# Nanobody variants against an EthD domain-containing protein

Target, an EthD domain-containing protein: MPSSTLTVLYPALKGEGDKFDLDYYLSTHMKIAREAWLGLGLINYQIINFTSGAAGAESAFSVAAVLTFDSADGAKSIGTAAETKAVLADVPNFTNVQPSLLFGDVREQWSKQ

Starting nanobody, numbered sequentially along the chain: EVQLVESGGGVVQPGGSLRLSCAASGFTLFDYVMYWYRQAAGIERELIASILKMGSTAYADSVKGRFTISRDNSENTMYLQMNSLRAEDTGLYYCVKKEGPFFSGREPENVWGQGTLVTVSS

Structure prediction before any mutation:
Amino acid sequence: MPSSTLTVLYPALKGEGDKFDLDYYLSTHMKIAREAWLGLGLINYQIINFTSGAAGAESAFSVAAVLTFDSADGAKSIGTAAETKAVLADVPNFTNVQPSLLFGDVREQWSKQ
Amino acid sequence: EVQLVESGGGVVQPGGSLRLSCAASGFTLFDYVMYWYRQAAGIERELIASILKMGSTAYADSVKGRFTISRDNSENTMYLQMNSLRAEDTGLYYCVKKEGPFFSGREPENVWGQGTLVTVSS
Repeated sequence: MPSSTLTVLYPALKGEGDKFDLDYYLSTHMKIAREAWLGLGLINYQIINFTSGAAGAESAFSVAAVLTFDSADGAKSIGTAAETKAVLADVPNFTNVQPSLLFGDVREQWSKQ
Repeated sequence: EVQLVESGGGVVQPGGSLRLSCAASGFTLFDYVMYWYRQAAGIERELIASILKMGSTAYADSVKGRFTISRDNSENTMYLQMNSLRAEDTGLYYCVKKEGPFFSGREPENVWGQGTLVTVSS
């Protein structure tokens, strides 16, 4: 069965006025998300803290979460799920920047092992 | 109806202080990230301070150490204490409530106040 993804992509933090609390995100927010979405087909995720762009350039983005769901409609279904309210309500606790939300179909997955 | 009303602007000498207020209605201010922006003539609006739902704060480098954001739940009001004011702090100050993100694709609509003018001149 094809799987689907949600990518949550946060912009680069510009100066001291932008805030993203990565420790809270990892310890608390992702626990809330995992608990909310496990019953909706969530099977794994990666949290990426971007360190640079190509050739040492500044990255346009700070943090991404790539979450994989076990069905073609799984990622999109969280948008109407009641469980998602708790996840969105927590966002003001760790950041003052707006993410981009990207949905995708997984067309290939390859692993060395 | 969601509304934000700023007050407390005025004319002040360099080195002086002002306290701006942002009264919120139609929502509970403590449930959201709240922001102060300013706009000087010929310049795009600048984010200068924000306060997150749990109370942590962030400031632009240009105001850090001189400005303090705070809020009062009983009055549903946010404040900006501005100390050691400089000529470059002159501008129109706005409070802002930002929406989103939404999974439904609904475009978020920010709520801005009308602004309060701060003039720093000798």

All structures and changes in binding described here come from computation, not experiment.

## CDR3 and the target's nonpolar surface

Problem 1. True or false: G100F would cost the binder some of its binding to the target.

Solution. False; it is predicted to gain binding. Gly100 in CDR3 only grazes target Gln98, whereas phenylalanine rests against both Val97 and Gln98. Binder Phe102 also gains target Leu88 and Val91, although binder Glu99 loses a backbone hydrogen bond to Gln98. The ring probably fills space that glycine leaves empty. This variant becomes the template, the best design so far, on which the next step builds.

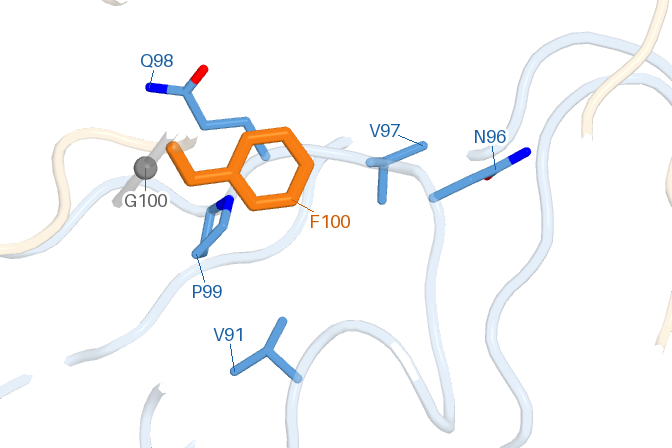
G100F, with the old residue in gray, the new one in orange and target residues, including Val97 and Gln98, in blue. In every panel, a dashed line is a polar contact in that particular model; the discussion ignores those that don't recur across predictions.

Problem 2. Is binding to the target enhanced by F103I?

Solution. No, predicted binding is essentially unaltered. Binder Phe103 occupies a largely nonpolar patch formed by target helix and strand residues. Isoleucine keeps the target's Ile78, Gly79, Leu101 and Phe103, gives up Leu6, Thr84 and Leu88, and adds Trp37. An aliphatic side chain apparently serves about as well as a ring here. The template keeps phenylalanine.

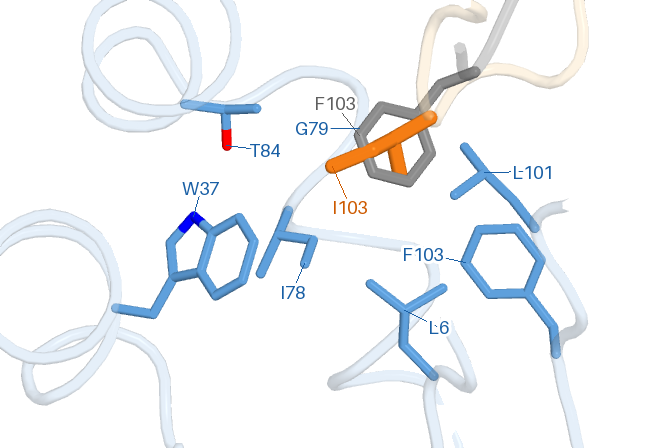
F103I among target Trp37, Ile78, Gly79, Leu101 and Phe103.

Problem 3. If we introduce F100L, should we expect the binder to improve?

Solution. No, expect a decline. Leucine leaves target Val97 and Gln98 for Leu88 and Pro92, while binder Phe102 loses target Val91, Pro99 and Leu101. Being hydrophobic seems insufficient at position 100, where the flat ring may also help position the rest of the loop. Phe100 stays.

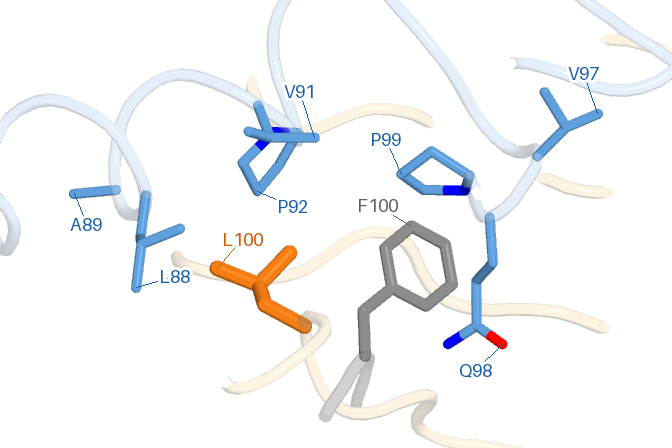
F100L beside target Leu88, Pro92, Val97 and Gln98.

## Around target Asn93, Asn96 and Gln98

Problem 4. Is M54R+P101L better, worse or the same as the template for binding the target?

Solution. Better, according to the prediction. In CDR2, Met54 touches target Asn93, and the longer arginine reaches Tyr24 as well. In CDR3, Pro101 lies against target Gln98, whereas leucine forms a backbone hydrogen bond to it, perhaps because replacing proline frees a backbone NH. Target Glu16 loses both an unfavorable neighbor, binder Asp61, and a salt bridge with binder Lys64. Neither mutation can be credited alone, and both enter the template.

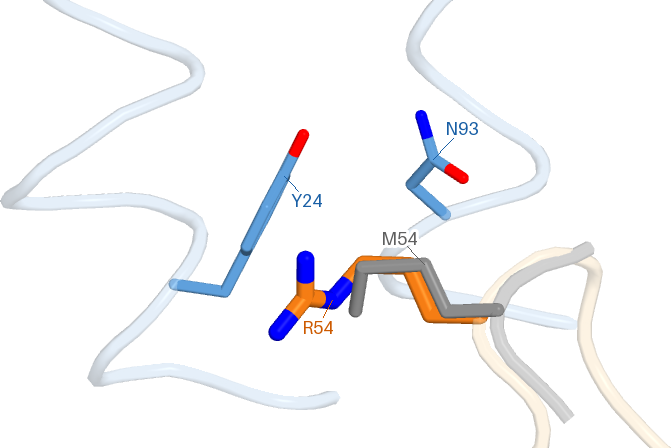
M54R beside target Tyr24 and Asn93.

Problem 5. R54L: good idea or bad idea for binding?

Solution. Bad idea; predicted binding drops. Leucine touches the same target residues as arginine, Tyr24 and Asn93, so the direct contacts do not explain the loss. Binder Asp61 again lies near the like-charged target Glu16, which may contribute, and arginine's positive charge may also matter. The template keeps Arg54.

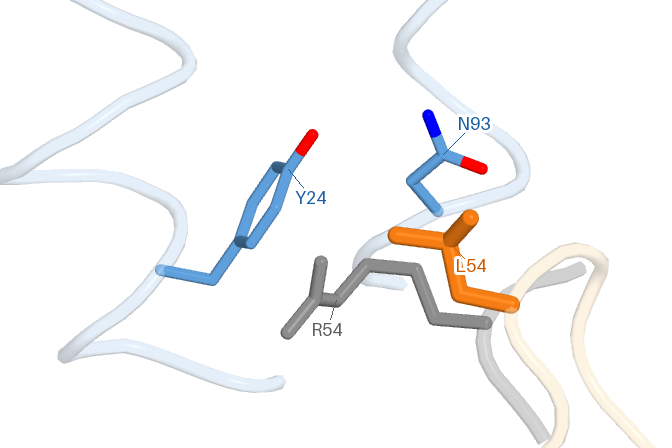
R54L with target Tyr24 and Asn93.

Problem 6. True or false: Y35F would weaken the binder's hold on the target.

Solution. False; binding is predicted to be retained. Tyr35 in CDR1 leans on target Asn96 and hydrogen-bonds to its backbone. Phenylalanine lacks the hydroxyl and loses that bond but preserves the packing. The bond seems to add little, as can happen when polar groups bond equally well to water. The template is unchanged.

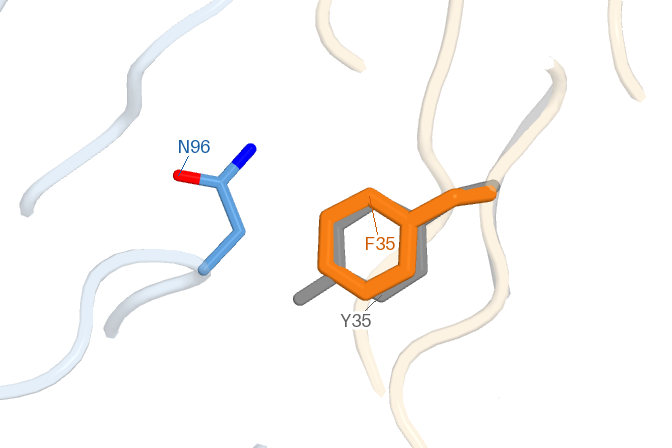
Y35F next to target Asn96.

Problem 7. Does L101D enhance binding to the target?

Solution. No, computed binding is much the same. Aspartate makes the backbone hydrogen bond to target Gln98 just as leucine does. Elsewhere, binder Ser50 moves its hydrogen bond from target Asn96 to the Gly17 backbone, one of several shifts with no clear net effect. Tolerance of such a different side chain suggests that this position works through its main chain. The template retains leucine.

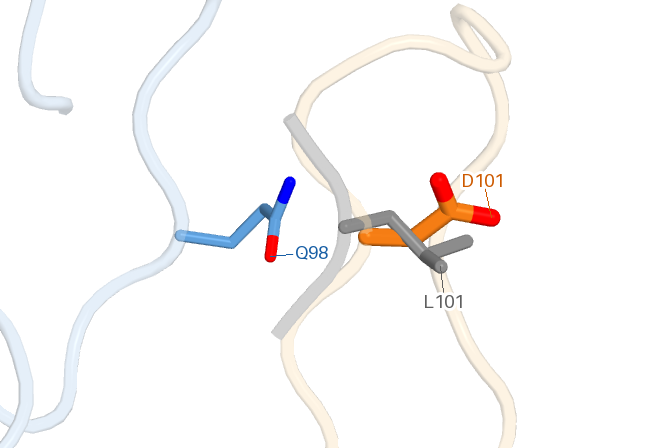
L101D next to target Gln98.

Problem 8. Should we expect an improvement if we introduce L101G?

Solution. No, expect no meaningful change. Even with the side chain removed, the backbone hydrogen bond to target Gln98 persists. Leucine, aspartate and glycine all have the NH that proline lacks, and their similar results support the main-chain reading. Leucine again stays in the template.

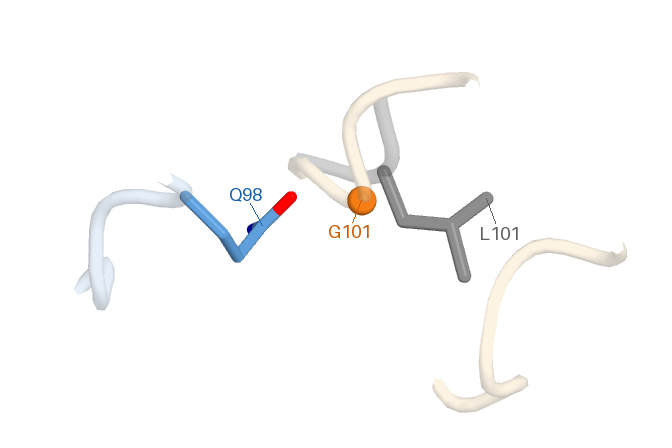
L101G with target Gln98.

## CDR2 and the target surface around Lys19

Problem 9. For binding the target, is L52T better than the template, worse or the same?

Solution. Far worse in the prediction. Binder Leu52 nestles against target Lys19, Phe94, Thr95 and Asn96. The shorter, more polar threonine loses all of these and merely brushes Pro92 and Asn93. Binder Ala58 and Ala60 also lose touch with target Lys19 and Glu16, respectively. Leucine's reach and nonpolar bulk probably help seat this side of the nanobody, and it stays.

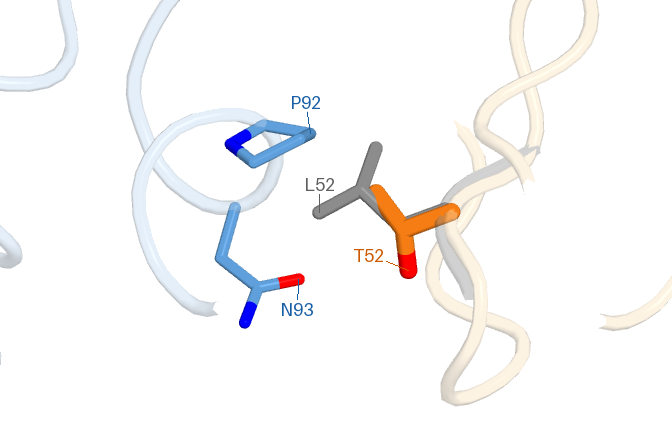
L52T near target Pro92 and Asn93, with the old binder laid onto the new pose.

Problem 10. Is R54Y a good idea or a bad one for binding?

Solution. A bad one; predicted binding falls sharply. Tyrosine stays against target Asn93, adds a backbone hydrogen bond to it and bonds to target Asp21, but loses arginine's contact with Tyr24. New hydrogen bonds therefore do not guarantee a gain. Since leucine also falls short while keeping Tyr24, a plausible inference is that this site near Asp21 prefers a flexible, positive side chain. Arg54 remains.

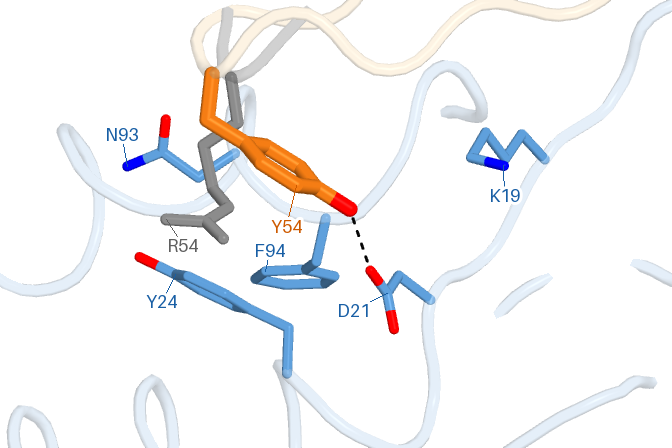
R54Y among target Asp21, Tyr24 and Asn93.

Problem 11. True or false: L52N would cost the binder some binding.

Solution. True, and the predicted loss is large. Leucine's packing against target Lys19 and the stretch from Phe94 to Asn96 gives way to a complex that cannot be modelled reliably, so the new contacts are unknown. Asparagine is close to leucine in size but polar, suggesting that the site needs nonpolar surface. The template keeps Leu52.

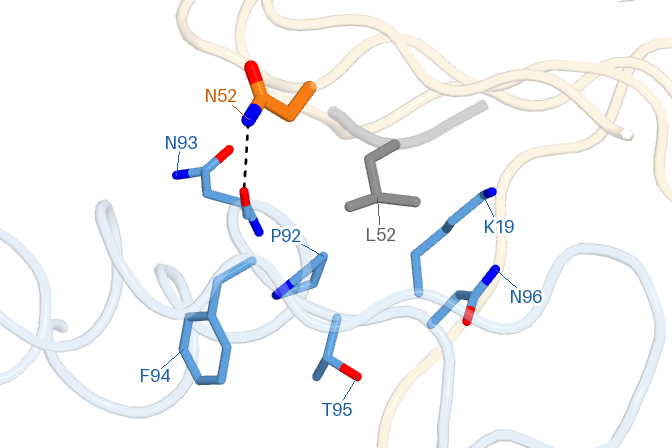
L52N with target Lys19, Phe94, Thr95 and Asn96.

Problem 12. Is binding enhanced by the A58D variant?

Solution. Yes, predicted binding is enhanced. Ala58 in CDR2 touches target Gly17 and Lys19, while aspartate keeps only Lys19. A negative charge near that lysine is plausibly favorable, although no salt bridge appears. Other changes may contribute: binder Lys53 gains a hydrogen bond to the target Ala89 backbone, and binder Arg54 gains a backbone bond to target Asn93. At target Asn96, binder Tyr35 trades its packing and backbone bond for a side-chain bond, and binder Ser50 lets go. A58D joins the template.

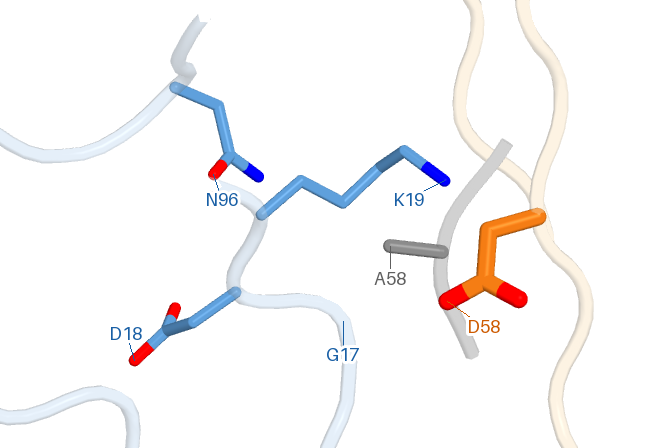
A58D near target Gly17, Asp18 and Lys19.

## CDR3 and its neighboring loops

Problem 13. If we introduce F103N, should the binder improve?

Solution. No, expect a steep decline. The binder's phenylalanine sits among target Ile78, Gly79, Thr84, Leu88, Leu101 and Phe103, and with asparagine no dependable binding arrangement emerges. Given that isoleucine is tolerated in step 2, the likely requirement is hydrophobic bulk. A small amide would shed water here and find few polar partners in return. The mutation is not kept.

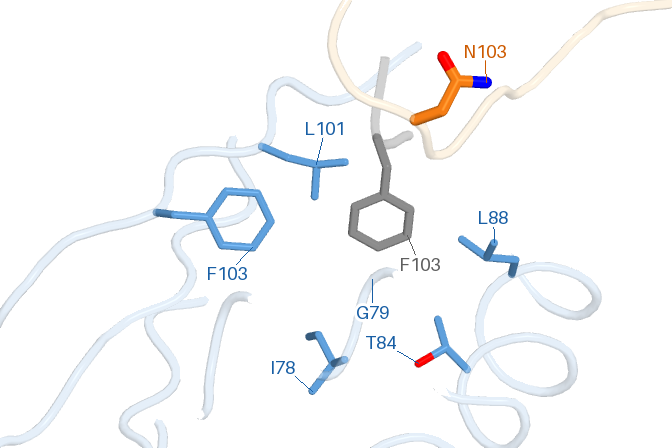
F103N with target Ile78, Leu88, Leu101 and Phe103.

Problem 14. Does L52V+K53R bind the target better than the template, worse or the same?

Solution. Far worse, by prediction. In the template, Leu52 contacts target Lys19 and Phe94, while binder Lys53 lies along target Pro92 and Asn93 and hydrogen-bonds to the backbones of Ala89 and Pro92. The variant's placement is too uncertain to assign contacts. Valine's shorter reach would fit the other losses at position 52, but this step cannot separate its effect from that of K53R. Neither is carried forward.

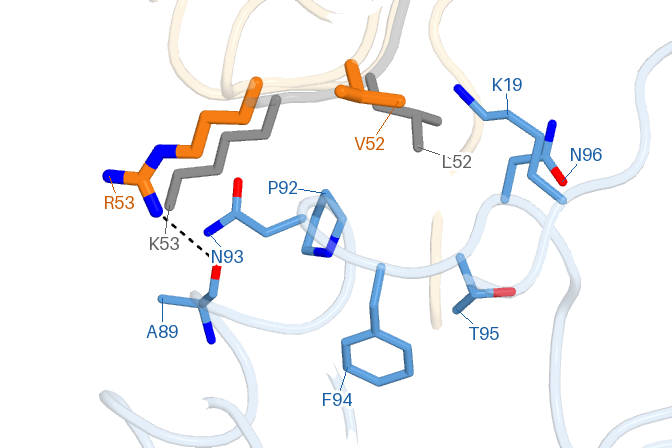
L52V+K53R with target Lys19, Ala89, Pro92, Asn93 and Phe94.

Problem 15. D58N+F100L: good idea or bad idea?

Solution. Bad idea; modelled binding drops a long way. Neutral Asn58 leaves target Lys19 to touch Gly17 and bond to the Glu16 backbone. Binder Leu100 keeps target Asn96 and Gln98 but loses the ring's contacts with Val91, Pro92, Thr95 and Pro99. F100L alone is harmful on an earlier template, so it probably contributes, while the share due to D58N is not isolated. The template is unchanged.

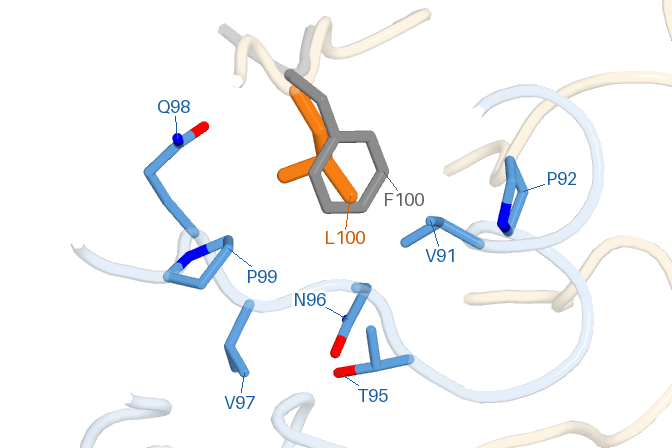
F100L among target Val91, Pro92, Asn96, Gln98 and Pro99.

Problem 16. True or false: Y35I+F102V would sacrifice some binding to the target.

Solution. True; a large loss is predicted. Isoleucine at 35 loses tyrosine's hydrogen bond to target Asn96 and makes no lasting contact. Valine at 102 retains target Leu88 and Leu101 but no longer reaches Val91 or Pro99, and binder Leu101 loses its backbone bond to target Gln98. Both mutations replace a ring with a smaller, branched side chain, and either or both may be responsible. Neither is adopted.

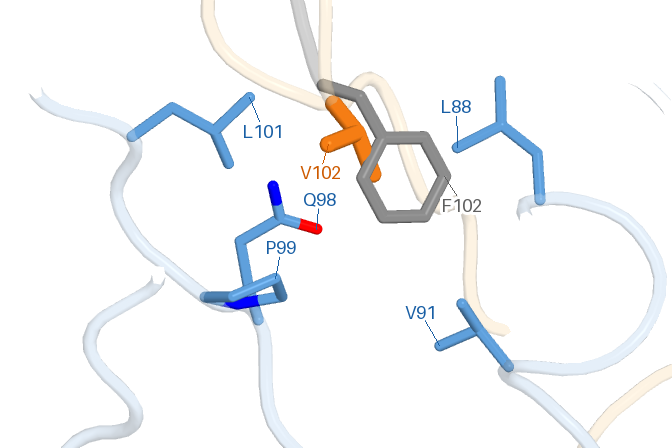
F102V among target Leu88, Val91, Pro99 and Leu101.

## The interface as a whole

The best design is the template from step 12, carrying M54R+A58D+G100F+P101L. It is predicted to bind far better than the start, and its interface is modelled with confidence.

Final sequence: EVQLVESGGGVVQPGGSLRLSCAASGFTLFDYVMYWYRQAAGIERELIASILKRGSTDYADSVKGRFTISRDNSENTMYLQMNSLRAEDTGLYYCVKKEFLFFSGREPENVWGQGTLVTVSS

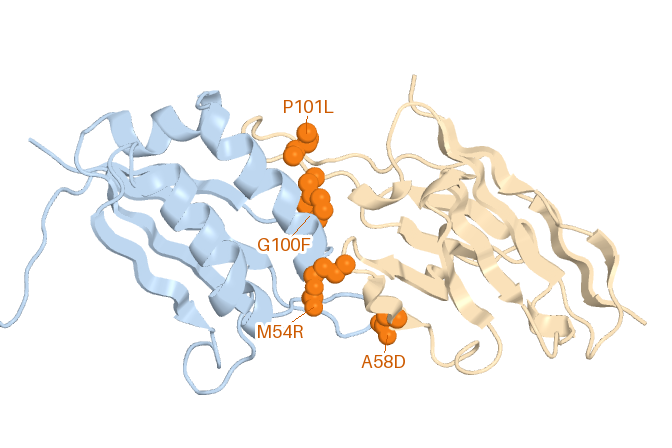
The final complex, with the target in pale blue, the binder in pale orange and side chains that differ from the start as orange spheres.

The predictions favor a hydrophobic CDR3. Binder Phe100 covers much of the target stretch from Val91 to Pro99, and binder Phe102 spans target Leu88, Val91, Pro99 and Leu101. Position 103 needs a bulky nonpolar side chain, phenylalanine or isoleucine, for the patch around target Ile78. Position 101 accepts leucine, aspartate or glycine, each preserving a backbone bond to target Gln98.

In CDR2, they favor Leu52 against target Lys19 and Phe94, with complementary charges nearby: Asp58 beside target Lys19, and Arg54, which in the final model forms a salt bridge with target Asp21 and touches Tyr24 and Asn93. In CDR1, either tyrosine or phenylalanine at 35 suits target Asn96.

The changes to avoid, on these predictions, are shorter or polar residues at 52, leucine or tyrosine at 54, glycine or leucine at 100, a small polar residue at 103, and removing the rings at 35 and 102 together.